The target is a bacterial mannonate dehydratase, a sugar-acid dehydrating enzyme; the sequence used may represent only one domain. Its site combines a largely hydrophobic helical face with an adjacent strand whose backbone is available for pairing. The binder is a 75-residue minibinder.

Target sequence: MDGVDDTPIPNGMVWNMVYDPDAPQGTVEEIDHETLWQRLSYFLDAVLPVAEEAGVRLAAHPDDPPAPFVRGTPRLVYQQAMYQRLINIHPSSSNALEFCLGSLSEMTEGDIYETTRHHAENGNIAYIHFRNVRGKVPNYSETFVDEGDIDMARIVRILNEASFSGVMIPDHTPLMACDAPWHSGMAYAMGYMRALQKNM

Starting binder: GRRPESEEVFRRILEVFKELLRRVFRDMKDDDDESRDSIYVIEVEDFRLEATPVRTPDGEIVILAIGPPDVLFLL

Predicted structure:
Amino acid sequence: MDGVDDTPIPNGMVWNMVYDPDAPQGTVEEIDHETLWQRLSYFLDAVLPVAEEAGVRLAAHPDDPPAPFVRGTPRLVYQQAMYQRLINIHPSSSNALEFCLGSLSEMTEGDIYETTRHHAENGNIAYIHFRNVRGKVPNYSETFVDEGDIDMARIVRILNEASFSGVMIPDHTPLMACDAPWHSGMAYAMGYMRALQKNM
Amino acid sequence: GRRPESEEVFRRILEVFKELLRRVFRDMKDDDDESRDSIYVIEVEDFRLEATPVRTPDGEIVILAIGPPDVLFLL
């Protein structure tokens, strides 16, 4: 398969996302949101039967930054409720979500606890990025898992009540002033997650 | 309207991605526990689709994707 590159990501991911609404506009051909949704529908209708046959789930990440436009390009999942539209394009166990709590919390609308419960109870969540943020578009920053706007203990309780058995992983951590910031941040997040699960 | 070369590029990307889906299941199902994380990159012309397969503890293979893939802007 000539179009596939399986080179591993060489370093830990240290990612501190700062949305810049004043960034220069790109040169991509202008299209509107509904056309892009139609193209996504065409794409999913073409690939999901293959994913089903192969026994694979496709897990869609929300847009991040979750703004209606990024560099002049329309985005699709920039409010929490828009995840359901993606699911409804082609209902299937293979049409699933990479449920990033941080990105969802950055969104200006929605109740992240109700959104989490809804998708967990309906079996839509294949993978959770267990990360926290403070603030919403256009002014937000990543925090340690216990310091942002999301009550992570409440999230874990919701997932347990919904019998979620999938994967939760801290996707990335804030920058730290240390020699190995990704390793330190990941270890902290893993310890916090284990403490929450143990006290349930 | 769509130009014919754009539609042909999109079809090529779709076929490569479909083959990737079939291969990922075969390649990762037998992986012991020394698996490496990989990002598979599909590039055709100026368009790019990234796919990151992961295995859950329950043995499911999940393909992670970030936002709409660049290929949606082709059509």

Nothing here was assayed: all structures and effects on binding are model predictions. At the start, the binder's first helix lies along the target from Y42 to A54, its third strand pairs with target R57 and A59, and its short second helix sits near target L36, R39, L40 and F43.

## Candidate 1

With I to T at position 39 and G to N at position 67, the binder shows a predicted gain in affinity over the starting design. Binder loop residue 39 gives up its contact with target I9. Loop residue 67, which grazed target H61, P62 and D63, now grazes R75, and the pose shifts. These contacts do not explain the gain. Both mutations enter the working design.

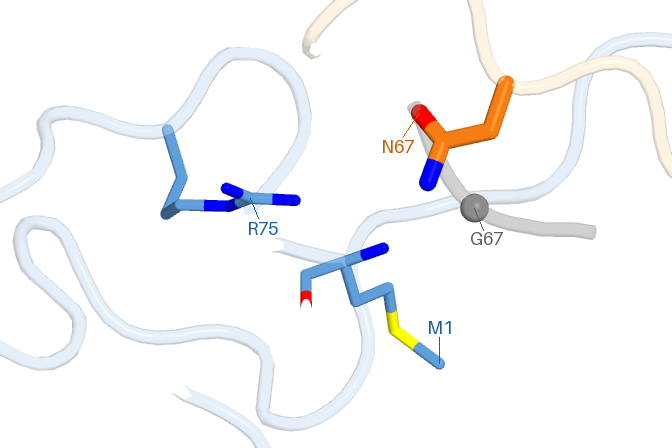
G to N at position 67 near target M1 and R75, with the old binder overlaid on the new pose (old side chain gray, new orange, target blue). In every panel, a dashed line is a polar contact in that particular model; only those that persist from model to model count as bonds in the text.

## Candidate 2

With K to I at position 18, I to Y at 61 and L to V at 72, the modelled grip loosens sharply. In the working design, binder K18 meets target A46 and V50, I61 lies against V56, and L72 contacts L36, R39 and L40. The variant cannot be placed reliably. Valine may be too short for the last patch, but no mutation is isolated. None is kept.

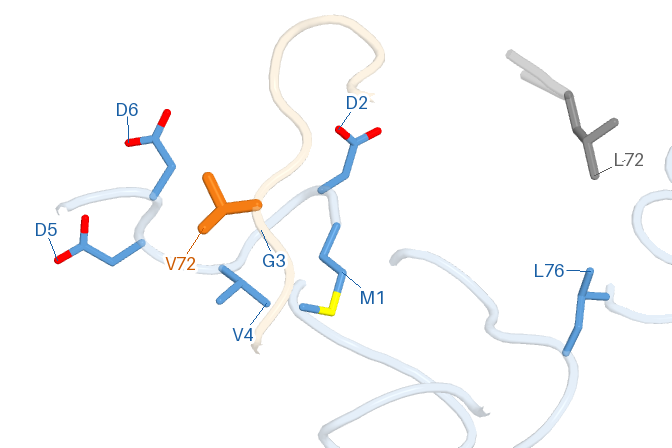
L to V at position 72, overlaid on the earlier pose, with target M1 to D6 and L76.

## Candidate 3

Introducing L to M at position 21, F to M at 25 and L to Y at 74 greatly loosens predicted binding. In the first helix, binder L21 covered target V50 and A51, and F25 covered A54; loop residue L74 only brushed target R39. No dependable pose emerges. Flexible methionines may cover this shallow surface less well, and the working design stands.

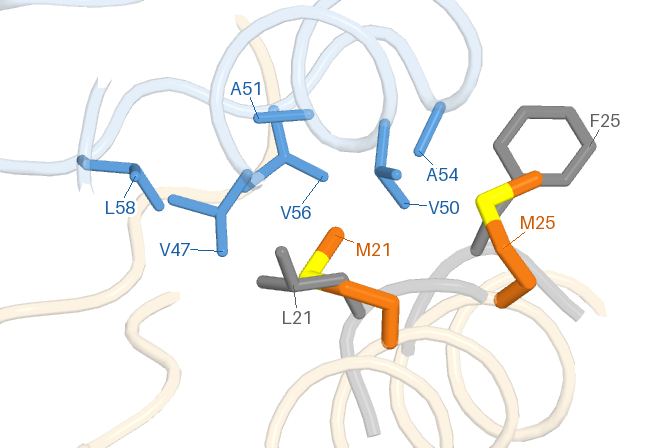
L to M at position 21 and F to M at 25, with target V47, V50, A51, A54, V56 and L58.

## Candidate 4

The combination of D to R at position 58, V to I at 62 and L to I at 74 is predicted to weaken binding. Binder V62 rested on target A126, while D58 and L74 had only marginal contact with target S165 and R39. The new pose is uncertain, so the contacts offer no explanation. The set is dropped.

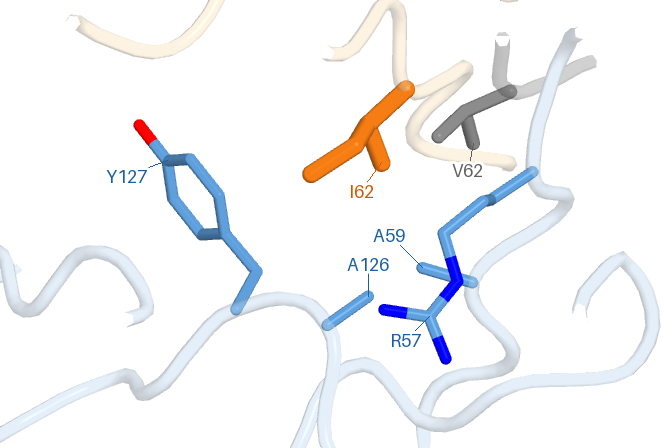
V to I at position 62, with target R57, A59, A126 and Y127.

## Candidate 5

The model estimates that E to Y at position 60 with D to H at 70 greatly diminishes binding. Binder E60, in the third strand, formed a salt bridge with target R57, which neutral tyrosine cannot reproduce; D70 had no stable partner. Losing the charge pair is a plausible cause, although the variant's placement is unresolved. Neither mutation is retained.

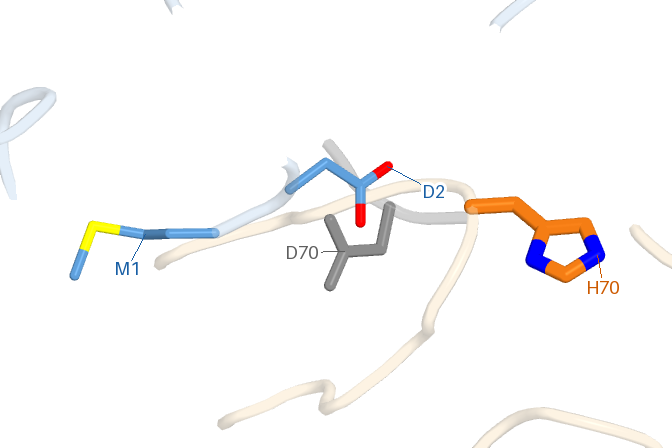
D to H at position 70, overlaid on the earlier pose, with target M1 and D2.

## Candidate 6

With F to W at position 25, V to W at 54 and I to L at 63, predicted recognition is poorer. Binder W25 still meets target A54. W54 trades target Y127 for V167, which binder T56 no longer reaches. In the shifted pose, binder L63 keeps target L58 and the backbone bond to R57, but loses V56 and the bond to A59. The bulky tryptophans may disturb the strand pairing. The working design is unchanged.

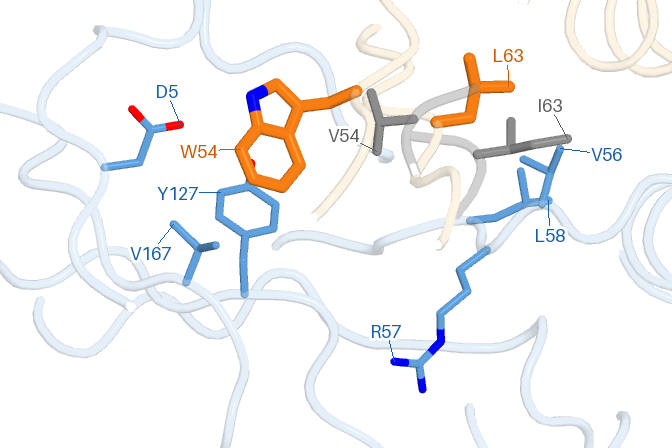
I to L at position 63 and V to W at 54, with target V56, R57, L58, Y127 and V167.

## Candidate 7

The binder carrying K to M at position 18 and T to I at 52 shows a large predicted loss of affinity. Binder K18 lay across target A46 and V50, and T52, in the second strand, made no lasting contact. Both mutations replace a polar group with a greasy one, but without a trustworthy pose the cause is unclear. Both are discarded.

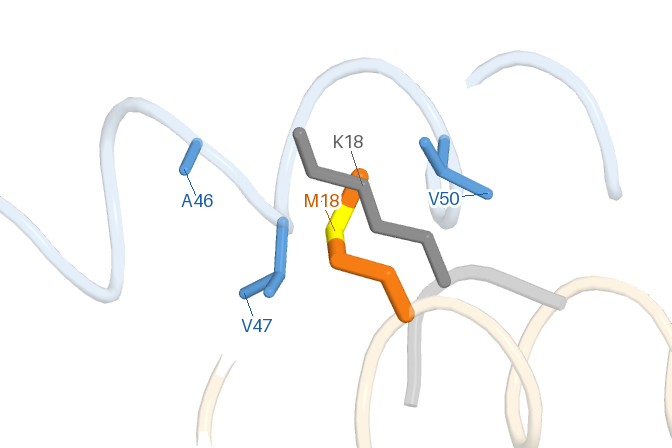
K to M at position 18, with target A46, V47 and V50.

## Candidate 8

With T to I at position 52 and L to I at 74, the computed grip loosens greatly. Binder T52 had no persistent partner and L74 only skimmed target R39, and the variant has no reliable placement. The contacts do not account for so large an effect, and the pair is set aside.

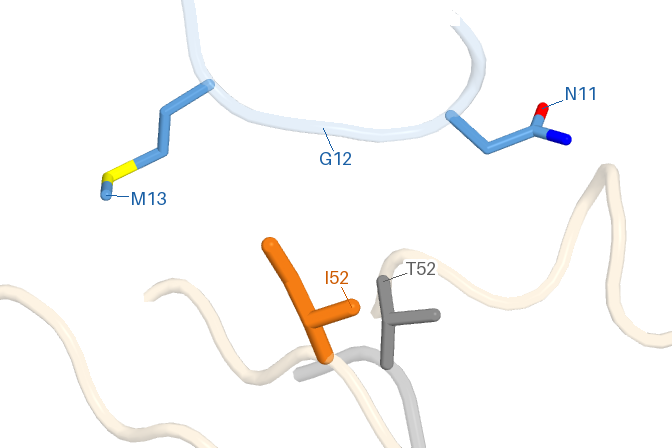
T to I at position 52, with target N11, G12 and M13.

## Candidate 9

Introducing E to R at position 60, I to T at 63 and A to P at 65 greatly loosens modelled binding. Binder E60 paired with target R57, I63 contacted V56 and L58 while bonding to the target backbone, and A65 lay loosely by A59 and E98. The new pose is unresolved, but each change is plausibly costly: arginine faces a like charge, threonine offers less hydrophobic surface, and proline lacks a backbone NH. None is kept.

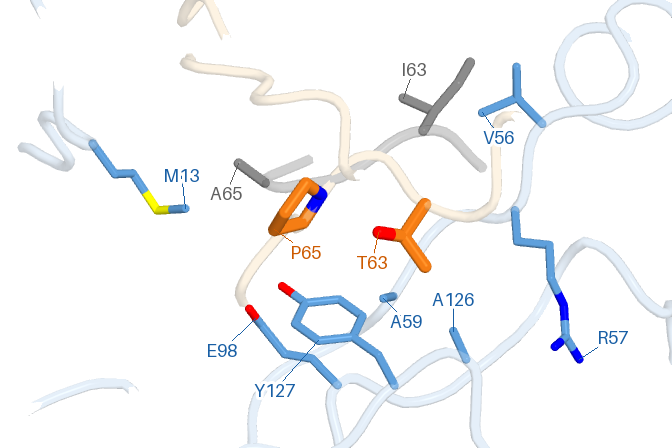
I to T at position 63 and A to P at 65, with target V56, R57, A59 and E98.

## Candidate 10

The set F to L at position 10, V to I at 62 and L to R at 75 is expected to weaken binding. Binder F10 lay against target Y42 and F43, V62 against A126, and L75 against R39 and Y42. The model cannot position the variant with confidence. Losing an aromatic ring or placing arginine beside target R39 could each contribute. The working design stays.

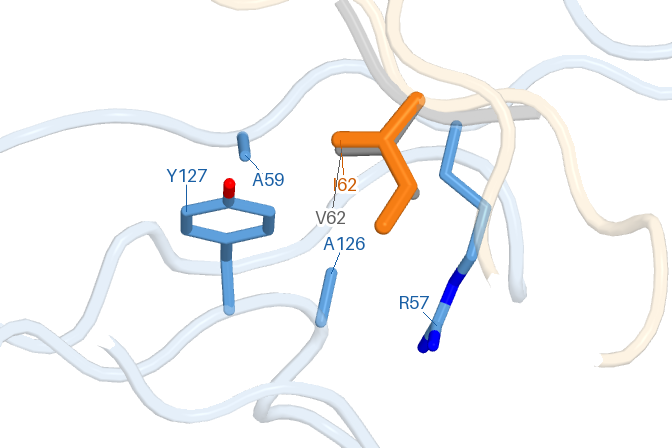
V to I at position 62, with target R57, A59, A126 and Y127.

## Candidate 11

The model estimates that L to K at position 64, D to S at 70 and L to I at 75 together diminish binding severely. Binder L64 contacted target E98 and Y127, L75 contacted R39 and Y42, and D70 had no regular partner. Lysine might be expected to pair with target E98, but no credible pose supports this. The mutations are dropped.

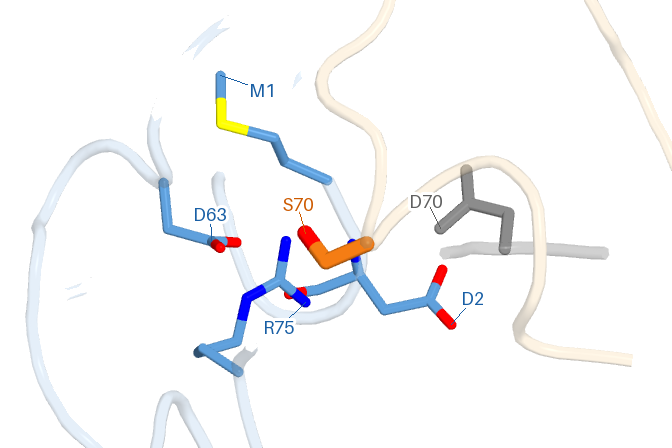
D to S at position 70, overlaid on the earlier pose, with target M1, D2, D63 and R75.

## Candidate 12

With I to Y at position 61, I to F at 63 and L to K at 64, predicted recognition is much poorer. The binder isoleucines contacted target V56, and I63 also L58, while L64 met E98 and Y127. The variant's placement is uncertain. Aromatic rings may crowd the paired strands, though the lysine could equally be responsible. None is carried forward.

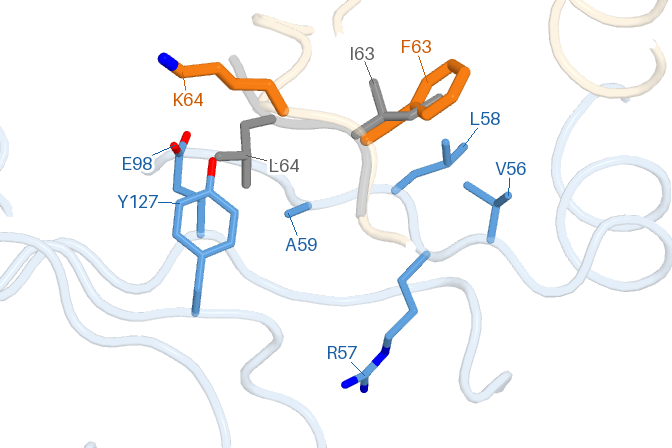
I to F at position 63 and L to K at 64, with target V56, L58, E98 and Y127.

## Candidate 13

The binder carrying L to M at position 21 and D to Q at 70 shows a steep predicted loss of affinity. Binder L21 covered target V50 and A51, D70 had no settled contact, and no reliable pose results. Both candidates with M21 fare badly, as do all three that replace D70, but always alongside other mutations. The working design stands.

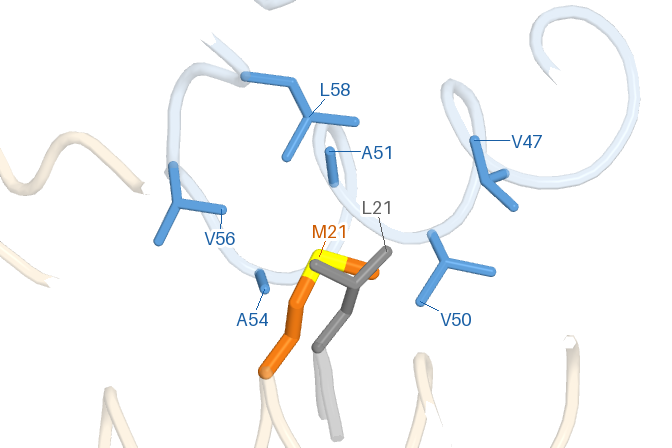
L to M at position 21, with target V47, V50, A51 and V56.

## Candidate 14

With V to I at position 62, I to L at 63 and A to D at 65, the modelled grip tightens. Binder I62 keeps target A126, and L63 keeps L58 and its backbone bonds to R57 and A59, though not V56. Where A65 made only glancing contact, D65 hydrogen-bonds through its backbone to target A59 and E98, despite the like charge of E98. As the pose shifts, binder I66 gains target L58 and a backbone bond to A59, while binder P57 and L75 lose V167 and Y42.

Extended strand pairing probably outweighs these costs. Binder I62 and L63 also appeared in weaker candidates, so their effect may depend on the accompanying mutations. All three join the working design.

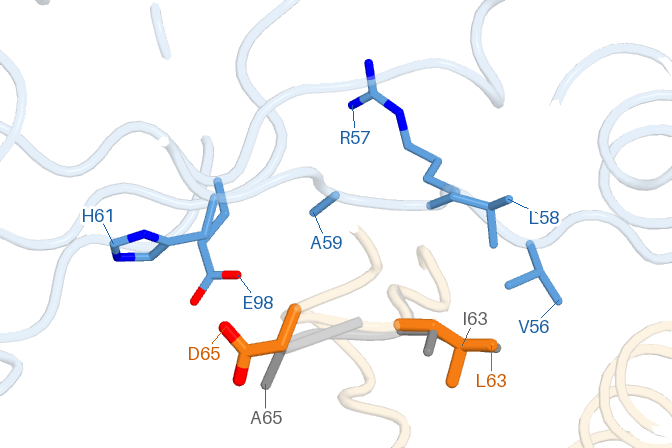
I to L at position 63 and A to D at 65, with target R57, L58, A59 and E98.

## Candidate 15

Introducing K to L at position 18, R to K at 23 and F to A at 25 loosens predicted binding. Binder residue 18 exchanges target A46 for V47 and keeps V50, A25 still meets A54, and residue 23 remains unengaged. The pose shifts: binder E60 swaps its salt bridge to target R57 for a backbone bond, R22 loses V50, and I62 replaces I61 against V56. This slippage along the strand may explain the loss. The set is not adopted.

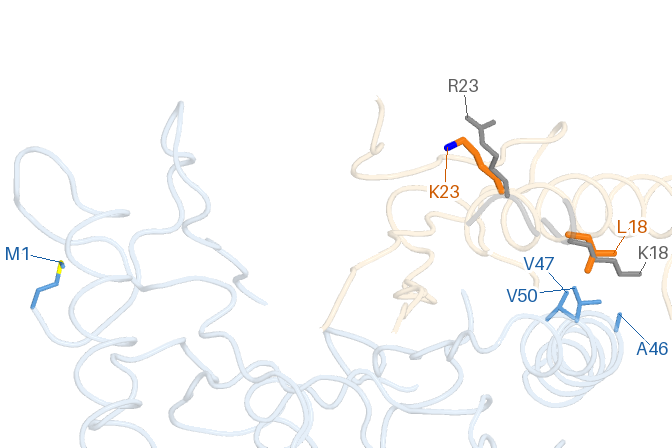
K to L at position 18 and R to K at 23, with target M1, A46, V47 and V50.

## Candidate 16

The combination of L to T at position 14, A to F at 51 and P to F at 68 is predicted to strengthen binding greatly. Binder P68 touched target F43, whereas F68 reaches into a hydrophobic pocket of L40, F43, L44, A60 and L86. Binder F51 meets target N16 where alanine had no stable contact, and T14 keeps F43 while trading A46 for Y42. Binder S6 and F10 gain target R39 and K18 gains V47, while F73 loses L36 and P74, and L75 its hydrogen bond to R39.

Filling the pocket is the likeliest source of the gain, though no variant isolates it. All three mutations are carried forward.

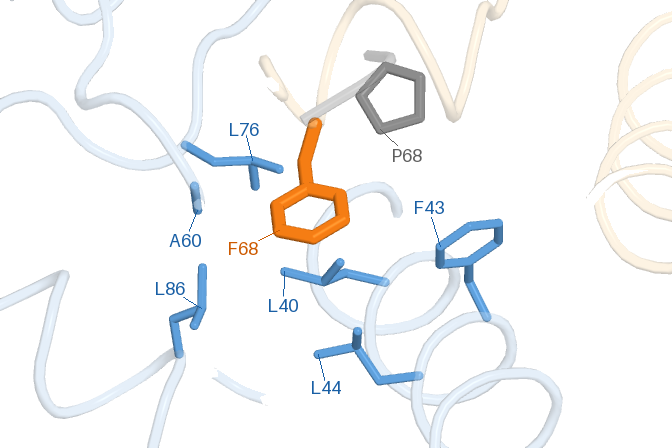
P to F at position 68, with target L40, F43, L44, A60, L76 and L86.

## Candidate 17

The model estimates that R to V at position 11, E to Y at 60 and I to M at 61 sharply diminish binding. Binder R11 lay against target Y42, E60 paired with R57, and I61 contacted V56. The pose becomes uncertain. As in candidates 5 and 9, removing the acid opposite target R57 may contribute. The working design is retained.

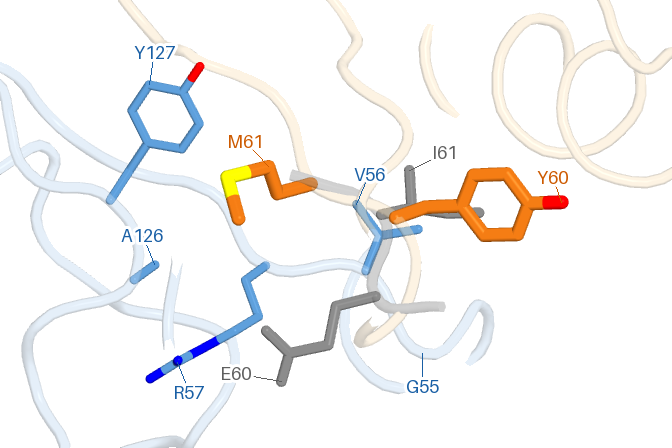
I to M at position 61 and E to Y at 60, with target V56, R57, A126 and Y127.

## Candidate 18

With F to H at position 17, E to Q at 50 and V to A at 71, computed recognition is far poorer. Binder F17 contacted target F43, V47 and L58; E50 hydrogen-bonded to N16 and touched V18; and V71 met N16 and F43. The variant adopts a different pose in which none of these positions holds a contact. Polar histidine and small alanine probably suit the hydrophobic surface poorly. The mutations are dropped.

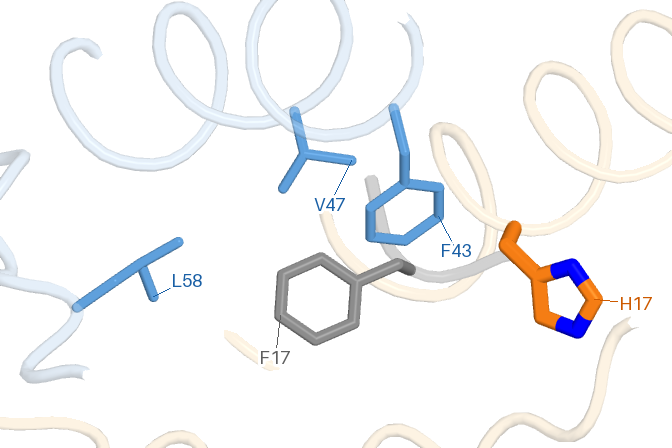
F to H at position 17, with target F43, V47 and L58.

## Final design and what the predictions favor

The best design is candidate 16, which also carries the mutations of candidates 1 and 14. It is predicted to bind far better than the start, with a confidently modelled interface.

Final binder: GRRPESEEVFRRITEVFKELLRRVFRDMKDDDDESRDSTYVIEVEDFRLEFTPVRTPDGEIILLDINFPDVLFLL

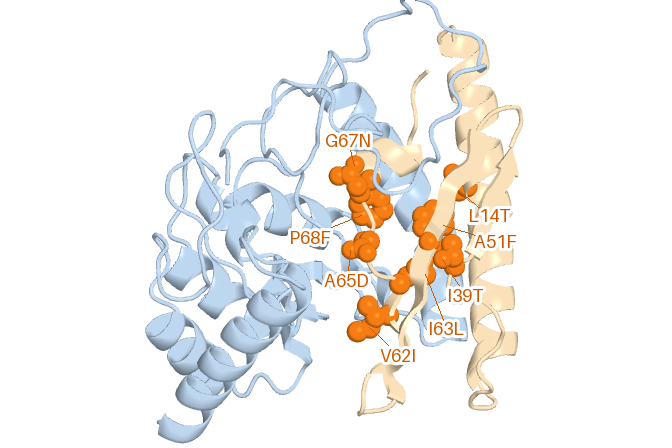
The final complex, with the target pale blue, the binder pale orange and side chains that differ from the start as orange spheres.

Because mutations came in groups, preferences at single positions are inferences. The predictions favor hydrophobic coverage around target F43: a large aromatic at binder position 68 for the pocket beside it, supported by F10, F17, V71 and L72. Further along the target helix, binder K18, L21 and F25 cover V47, V50, A51 and A54.

They also favor extended backbone pairing with target R57, A59 and H61, with branched aliphatic side chains at binder positions 61 to 64 and 66, and an acid at 60 facing target R57. Binder residues 48 and 50 pair with the backbone of target V18 and N16, with F51 alongside. In the final model, polar binder N67 and D70 engage target R75, and N67 also bonds to D63.

The changes to avoid, on these predictions, are aromatics at binder positions 61 and 63, loss of the acids at 60 and 70, lysine at 64, proline at 65, and smaller or more polar replacements at 10, 17, 71 and 72. Added hydrophobicity alone is not favored: candidates with greasier residues at 18 or 52 all score worse, whereas the largest predicted gain comes with a ring that fills a pocket.